# Tuning an antibody against a transporter's RCK domain

The target is the RCK C-terminal domain of the uncharacterized transporter bll3471 from Bradyrhizobium diazoefficiens.

Target sequence: PKTENLSYRKFQARAYRVTAAAGRTVKAIEEDIGSRTVIERIVRQGADIEPRLDTVLEAGDDIVIAGRTAAIVAAKPIIGT

Starting antibody Fv, numbered sequentially along each chain: VH: EVQLVQSGAEVKKPGSSVKVSCKASGGIFRDYGISWVRQAPGQGLEWMGAIYLALGKTNYAQKFQGRVTITADESTSTAYMELSSLRSEDTAVYYCARIRYVTGLLDYWGQGTLVTVSS VL: NFMLTQPHSVSESPGKTVTISCTRSSGDIEYAAVQWYQQRPGSAPTTVIYEDDLRPSGVPDRFSGSIDSSSNSASLTISGLKTEDEADYYCQSVDLDTGLVIFGGGTKLTVL

The predicted pose of the binder on its target:
């Protein structure tokens, strides 16, 4: 379904495989999606990477993003799959 | 602090083109989008389009599709907007603004560039 | 795409409260963030509210934003009106399916 059918007010967590976001910091991604967005977890080659604001995302990372449902769903083009 | 500084005012003839520049400082240029918004005298804000360098993506408002080209030069941290086939109704102040991709927030604005189209 | 409709003008006396509405024509107002910009004559716009109800640093707490799902509208409320609040105000949102930025038509606030 289209993004417009999802409630912006509800919060959830979603996992993405990083492609488009490679080379960008956690800070830059969170800012693009919204102030209520947090990258909670980064897994790189099976290991946890601390998601500090200056952490740079790499292609193939799996990340967990929490935030407003419509915003984190709409973020797919800037993150990956 | 983020600053956006635009090129100076221009006077153009109908049928010509104008290219306005927007130099960004105080941030990581590649991490953000640059949007262009114009305002005709006494009128409201009109969105023209945006470029998102990290995504390699440019979006244009349908009204300007085919006449506007938005580009950027990372080496100089400068975005450009070129509007072709100018008409008198294109007389306006043209603003650049830094844009957040999902929220669409335009958080920092340039000072504006007056483009006057007259015969 | 959708439109955002604002009243053309509003006015109120210093010290009073004014509310400026922003109604979305199609799709739910709550599907995307709503921003509010203030523009004084001869100046670029500046943000007074973003993401529906958040204030940038430096914007006084007498500026507030809200969403009303039943009327499909956003509102900017300015309490304790001051003469320096006299400006044009624009709401703005995004069509998340297309990435297009949509502005309201603008509201002239007069403080008498």
């Amino acid at each position: 379904p289209k993004t417009e059918n999802l409630s912006y007010r509800k919060f959830q967590a979603r996992a993405y495989r990083v492609t488009a976001a490679a080379g960008r910091t956690v800070k830059a991604i969170e800012e693009d999606i919204g102030s209520r967005t947090v990258i909670e977890r980064i897994v790189r080659q099976g290991a946890d990477i601390e998601p500090r604001l200056d952490t740079v995302l790499e292609a193939g990372d799996d990340i967990v993003i929490a935030g407003r449902t419509a915003a984190i769903v709409a973020a797919k083009p800037i993150i990956g799959t | 602090e983020v600053q956006l500084v635009q090129s100076g005012a221009e006077v153009k003839k109908p049928g010509s083109s104008v290219k306005v520049s927007c130099k960004a400082s105080g941030g990581i240029f590649r991490d953000y989008g640059i949007s262009w918004v114009r305002q005709a005298p006494g009128q409201g804000l009109e969105w023209m389009g945006a470029i998102y360098l990290a995504l390699g993506k440019t979006n244009y408002a349908q009204k300007f599709q085919g006449r506007v080209t938005i580009t950027a030069d990372e080496s100089t941290s400068t975005a450009y907007m070129e509007l072709s086939s100018l008409r008198s109704e294109d007389t306006a102040v043209y603003y650049c603004a830094r844009i957040r991709y999902v929220t669409g927030l335009l958080d920092y604005w340039g000072q504006g560039t007056l483009v006057t189209v007259s015969s | 795409n959708f439109m955002l409709t604002q009243p053309h003008s509003v006015s109120e006396s210093p010290g009073k409260t004014v509310t400026i509405s922003c109604t979305r024509s199609s799709g739910d107002i709550e599907y995307a963030a709503v921003q509010w910009y203030q523009q004084r004559p001869g100046s670029a716009p500046t943000t007074v509210i973003y993401e529906d109800d958040l204030r940038p640093s430096g914007v006084p707490d007498r500026f507030s934003g809200s969403i009303d799902s039943s009327s499909n509208s956003a509102s900017l409320t300015i309490s304790g009106l001051k003469t320096e609040d006299e400006a044009d105000y624009y709401c703005q949102s995004v069509d998340l399916d297309t990435g297009l930025v949509i502005f309201g038509g603008g509201t002239k606030l007069t403080v008498l």

All structures and binding effects here are predictions, untested by experiment.

## Variant 1

The starting antibody, our first template, receives isoleucine in place of heavy-chain Tyr101, plus light-chain aspartate for Tyr31 and serine for Asp97. On the target, Tyr101 touches Asp32, Pro77 and Ile78, Tyr31 touches Glu4, and Asp97 touches Lys2 and Thr3.

Computed binding drops sharply, so the template stays. The antibody shifts, Ile101 keeps only Ile78, and both light-chain positions lose their partners, which may explain the drop.

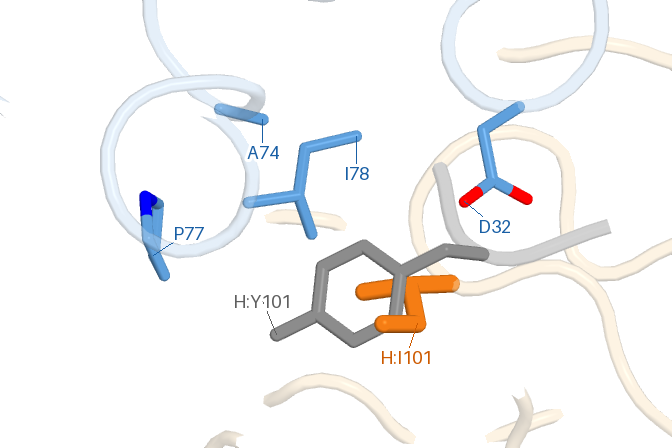
Heavy-chain Tyr101 (gray) becomes isoleucine (orange) near target Asp32, Pro77 and Ile78 (blue). Each close-up shows one of several predicted models, with close polar atoms joined by dashes; the description keeps to bonds found in a majority of the models.

## Variant 2

Arginine goes in place of heavy-chain Thr103, whose backbone hydrogen-bonds to target Asp32. Phenylalanine replaces light-chain Ala33, which grazes target Tyr8, and tyrosine replaces light-chain Asp52, salt-bridged to target Arg68.

This variant ranks far lower. Both rings lie against Arg68, but the pose moves and heavy-chain positions 102 and 103 lose their backbone pairing with Asp32. Added bulk may displace the loop.

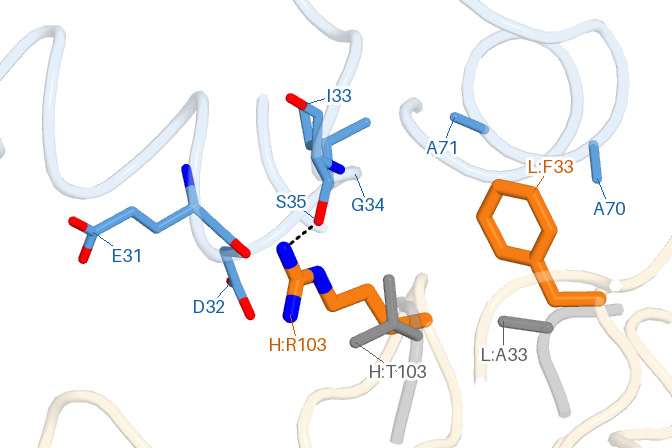
Substituted heavy-chain Arg103 and light-chain Phe33, with target Glu31 through Ser35, Ala70 and Ala71.

## Variant 3

The heavy chain takes aspartate in place of Ala54, which lacks steady contacts, and tyrosine for Arg100, which touches target Glu31. Isoleucine replaces light-chain Glu30, beside target Arg9.

The combination underperforms in silico. Asp54 forms a salt bridge with target Arg24, but heavy-chain Tyr101 and Val102 lose contacts with target Asp32, perhaps outweighing that gain.

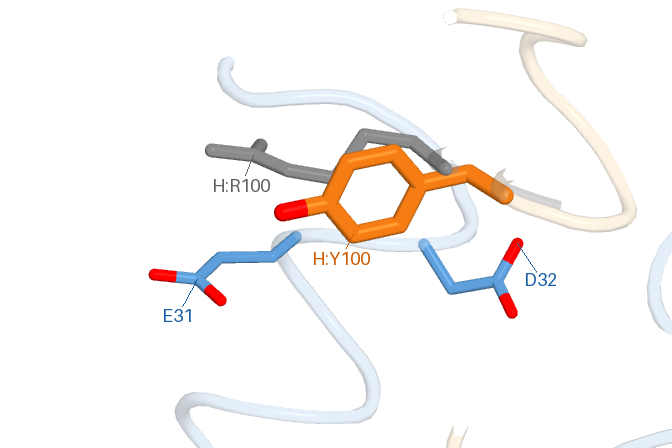
Tyrosine replacing heavy-chain Arg100, with target Glu31 and Asp32.

## Variant 4

Lysine goes in place of heavy-chain Tyr32, which only brushes target Glu31.

Computed binding goes up, and this becomes the template. Lys32 forms salt bridges with target Glu31 and Asp32 and hydrogen-bonds to the Ala28 backbone. Complementing this acidic helix likely outweighs repulsion from nearby target Arg24.

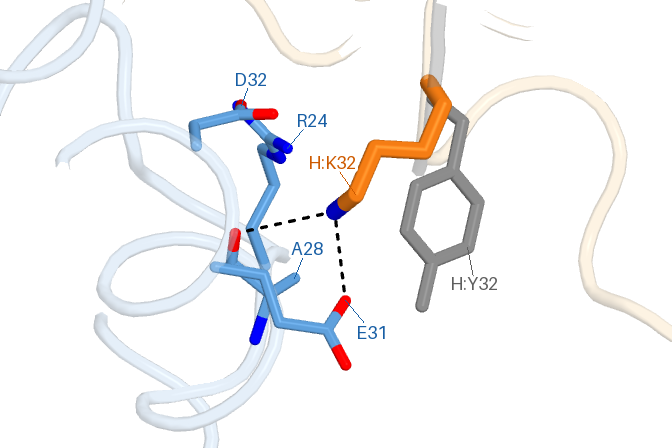
Lysine replacing heavy-chain Tyr32, with target Arg24, Ala28, Glu31 and Asp32.

## Variant 5

Leucine stands in place of heavy-chain Tyr101, which contacts target Asp32, Pro77 and Ile78. The light chain takes asparagine for the unengaged Asp28 and histidine for Glu51, which hydrogen-bonds to target Ser35.

The result scores far below the template. No reliable pose emerges, so contacts cannot identify the cause.

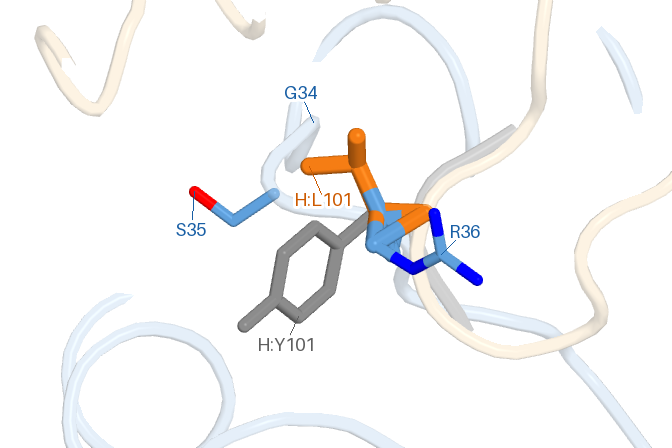
Leucine replacing heavy-chain Tyr101, with the template overlaid on the new pose and target Gly34 through Arg36.

## Variant 6

Serine goes in place of heavy-chain Ala54, which grazes target Arg24, and aspartate in place of light-chain Tyr31, now resting on target Ala70.

The pair ranks much lower. Its placement is too uncertain to reveal why.

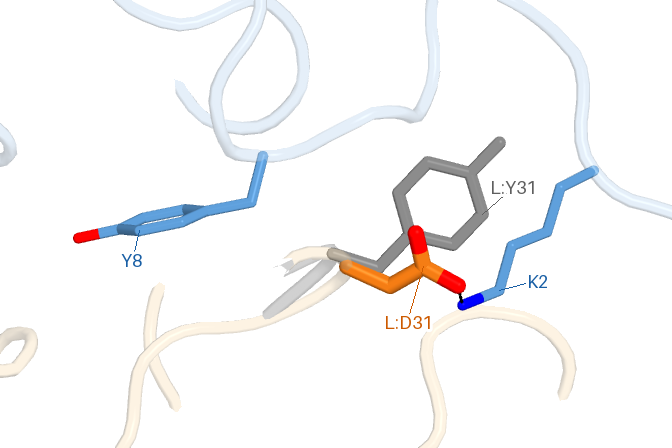
Aspartate replacing light-chain Tyr31, with the template overlaid on the new pose and target Lys2 and Tyr8.

## Variant 7

The heavy chain receives leucine in place of Ile99 and isoleucine in place of both Tyr101 and Val102. Ile99 has no steady partner; the others hold target Asp32 and the hydrophobic surface beside it.

The modelled interface deteriorates markedly. Both isoleucines keep most contacts, leaving the large drop poorly explained, although heavy-chain Asp31 loses a salt bridge to target Arg24.

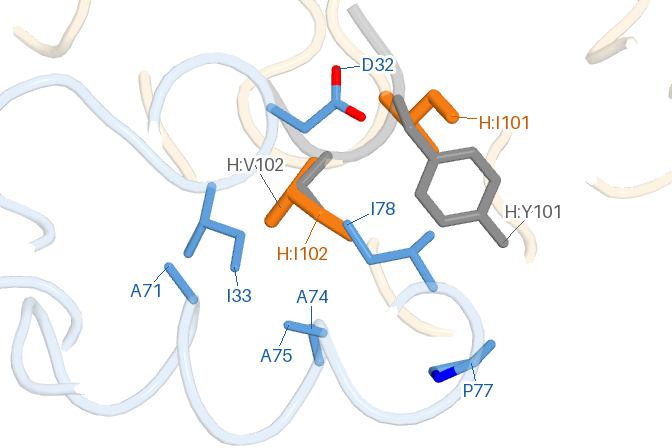
Substituted heavy-chain Ile101 and Ile102, with target Asp32, Ile33, Ala74 and Ile78.

## Variant 8

Aspartate in place of light-chain Tyr31 is now tested alone, removing the ring from target Ala70.

Computed binding goes down. The aspartate finds a salt bridge with target Lys10, which apparently cannot compensate for lost packing. This substitution probably contributes to the losses in variants 1 and 6.

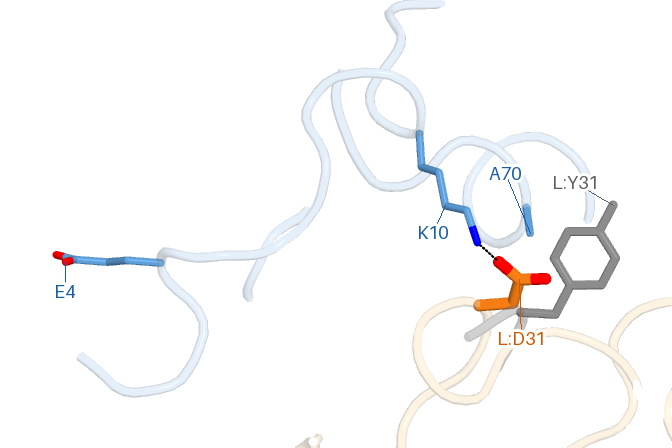
Aspartate replacing light-chain Tyr31, with target Glu4, Lys10 and Ala70.

## Variant 9

The same light-chain aspartate accompanies isoleucine in place of heavy-chain Val102, which nestles among target Ile33, Ala71, Ala74 and Ala75.

This variant underperforms heavily in silico and yields no dependable pose. Isoleucine may be harder to accommodate without light-chain Tyr31.

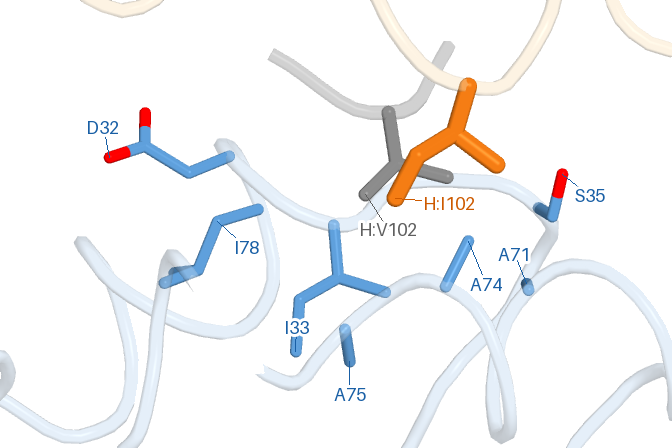
Isoleucine replacing heavy-chain Val102, with target Ile33, Ala71, Ala74 and Ala75.

## Variant 10

The heavy chain takes serine in place of Ala54, near target Arg24, plus isoleucine for Val102 and alanine for Thr103, both backbone partners of target Asp32.

Computed binding is essentially unchanged, and the template stays. Ser54 leans against Arg24 and both backbone bonds survive, suggesting that they tolerate modest side-chain changes.

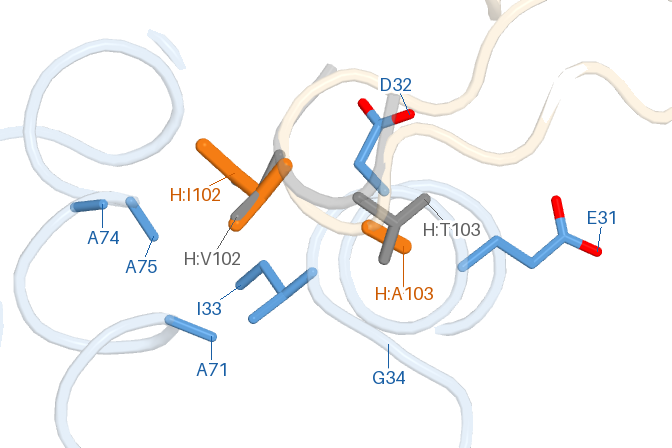
Substituted heavy-chain Ile102 and Ala103, with target Asp32, Ile33, Ala71 and Ala74.

## Variant 11

Serine in place of heavy-chain Ala54, near target Arg24, and alanine for heavy-chain Thr103, bonded to target Asp32, now accompany phenylalanine for light-chain Gly99, which lacks steady contacts.

The variant ranks slightly higher and becomes the template. Ala103 keeps the backbone bond, while Phe99 reaches target Ala74. Extra hydrophobic contact plausibly helps, though its effect is not isolated.

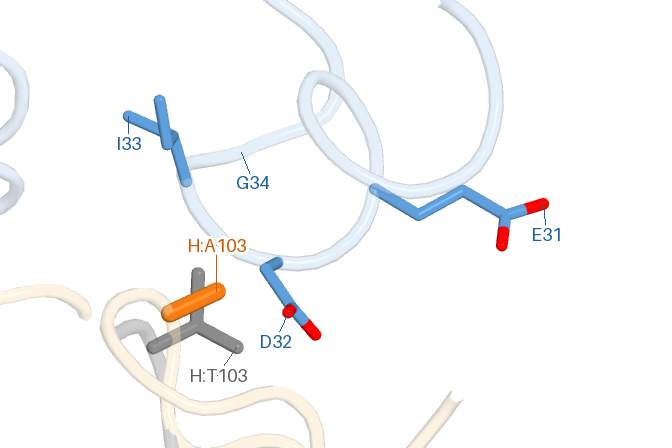
Alanine replacing heavy-chain Thr103, with target Glu31 through Gly34.

## Variant 12

Asparagine goes in place of heavy-chain Arg100, which lies against target Glu31.

It scores below the template. Asn100 hydrogen-bonds to the Glu31 backbone and touches target Asp32 but, like tyrosine in variant 3, is uncharged. This acidic patch seems to prefer a positive partner.

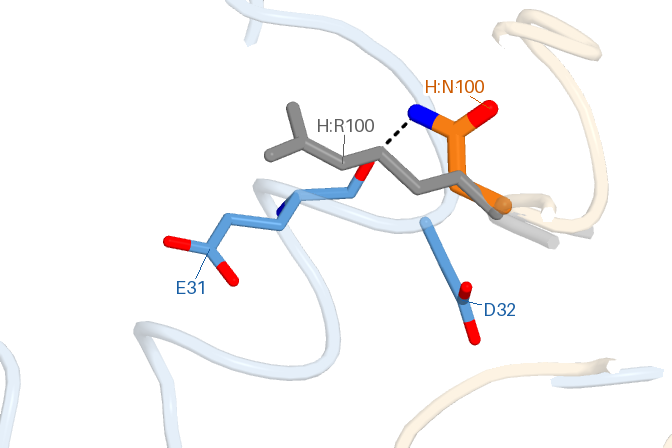
Asparagine replacing heavy-chain Arg100, with target Glu31 and Asp32.

## Variant 13

Glutamine stands in place of light-chain Glu51, which contacts target Gly34 and hydrogen-bonds to Ser35 and Arg36.

Computed binding falls steeply. Gln51 retains Gly34 and the Ser35 backbone but loses the bonds to Arg36 and the serine side chain. Because the two residues are similarly shaped, the carboxylate's charge and hydrogen-bond acceptors probably matter.

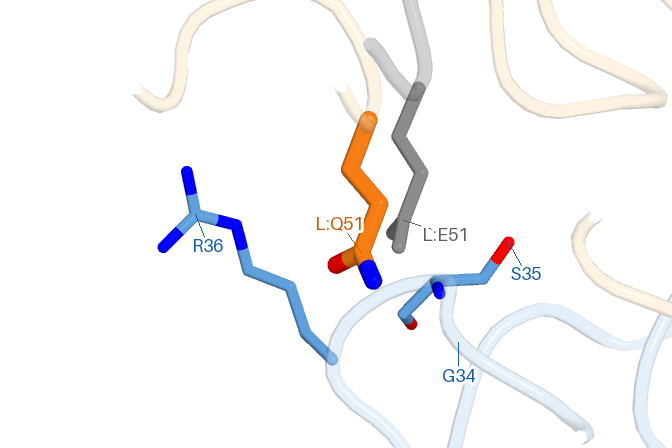
Glutamine replacing light-chain Glu51, with target Gly34, Ser35 and Arg36.

## Variant 14

Isoleucine goes in place of both heavy-chain Tyr101 and Val102, which hold target Asp32 and neighboring hydrophobic residues.

The pair ranks level with the template and is not kept. Packing is largely preserved, although Ile101 lacks the backbone bond. This casts suspicion on heavy-chain Leu99 in variant 7, but the templates also differ.

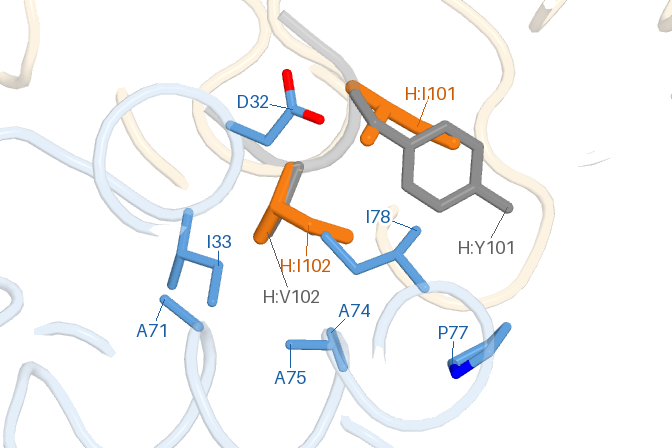
Substituted heavy-chain Ile101 and Ile102, with target Asp32, Ile33, Ala75 and Ile78.

## Variant 15

The heavy chain receives serine in place of Gly33, which has no steady partner, and isoleucine in place of Tyr101, which touches target Asp32 and Ile78.

This variant outperforms the template in silico and replaces it. Ile101 preserves those contacts, Ser33 makes no steady ones, and light-chain Glu30 and Phe99 reach target Arg68 and Pro77, respectively. Serine might steady its loop, but neither substitution can be credited alone.

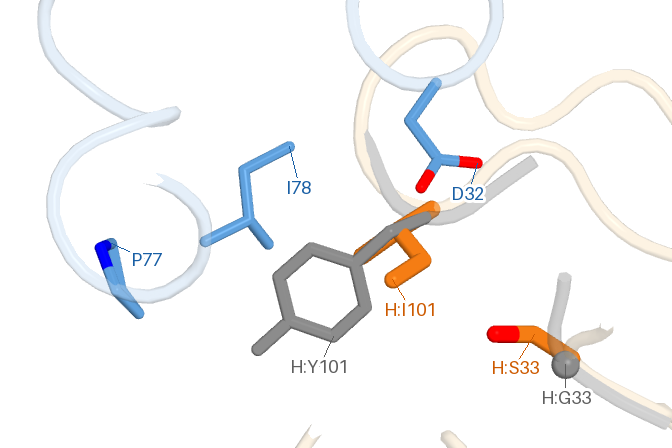
Substituted heavy-chain Ile101 and Ser33, with target Asp32, Pro77 and Ile78.

## Variant 16

The light chain takes aspartate in place of Glu30, whose backbone bonds to target Arg68, and arginine in place of Phe99, which covers target Ala74 and Pro77.

The modelled interface deteriorates. Both new residues merely skim the target, and charged arginine is probably ill suited to that nonpolar patch.

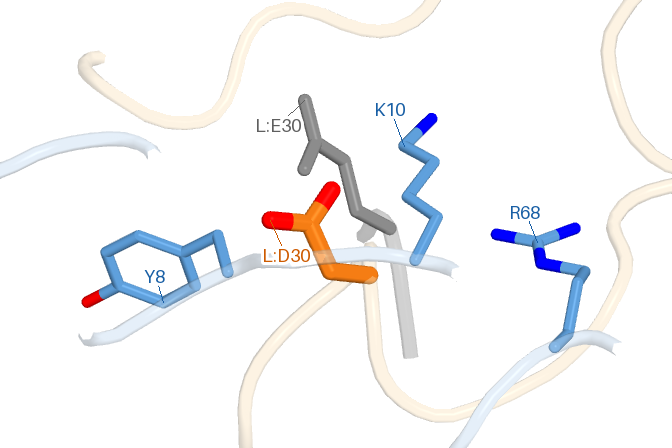
Aspartate replacing light-chain Glu30, with target Tyr8, Lys10 and Arg68.

## What the predictions favor

Variant 15 is the overall best, with computed binding far above the start. It carries heavy-chain Lys32, Ser33, Ser54, Ile101 and Ala103, plus light-chain Phe99.

Final sequence: VH: EVQLVQSGAEVKKPGSSVKVSCKASGGIFRDKSISWVRQAPGQGLEWMGAIYLSLGKTNYAQKFQGRVTITADESTSTAYMELSSLRSEDTAVYYCARIRIVAGLLDYWGQGTLVTVSS VL: NFMLTQPHSVSESPGKTVTISCTRSSGDIEYAAVQWYQQRPGSAPTTVIYEDDLRPSGVPDRFSGSIDSSSNSASLTISGLKTEDEADYYCQSVDLDTFLVIFGGGTKLTVL

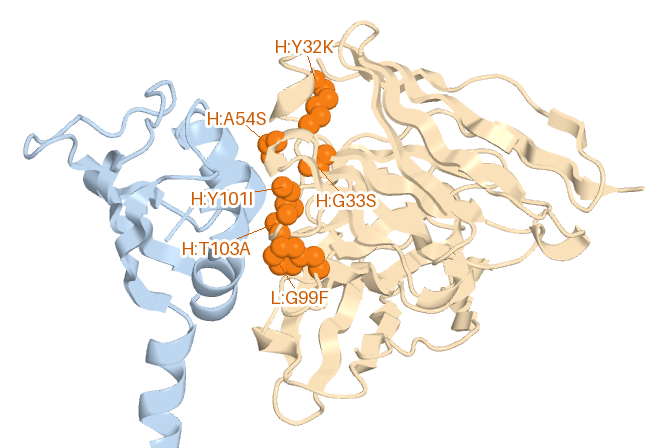
The final complex, with the target pale blue, the antibody pale orange and substituted side chains as orange spheres.

The predictions favor heavy-chain positions 101 to 103 holding target Asp32 through their backbones. Tyrosine or isoleucine at 101 and valine or isoleucine at 102 can cover the adjacent hydrophobic surface, depending on the surrounding sequence, while a small residue suits 103. Positive charge is favored near target Glu31 and Asp32: keep heavy-chain Arg100. Heavy-chain Lys32 also helps when introduced, although its contacts do not persist in the final model.

On the light chain, the models favor Glu51 at target Ser35, with Asp52 and Asp53 paired to target Arg68 and Arg36. Aromatic residues at 31 and 99 suit the nonpolar target helix around Ala70 and Ala74.

Avoid neutralizing light-chain Glu51, placing aspartate at light-chain 31, or adding bulk that disturbs the backbone bonds to target Asp32. In these models, a new peripheral salt bridge does not make up for lost packing.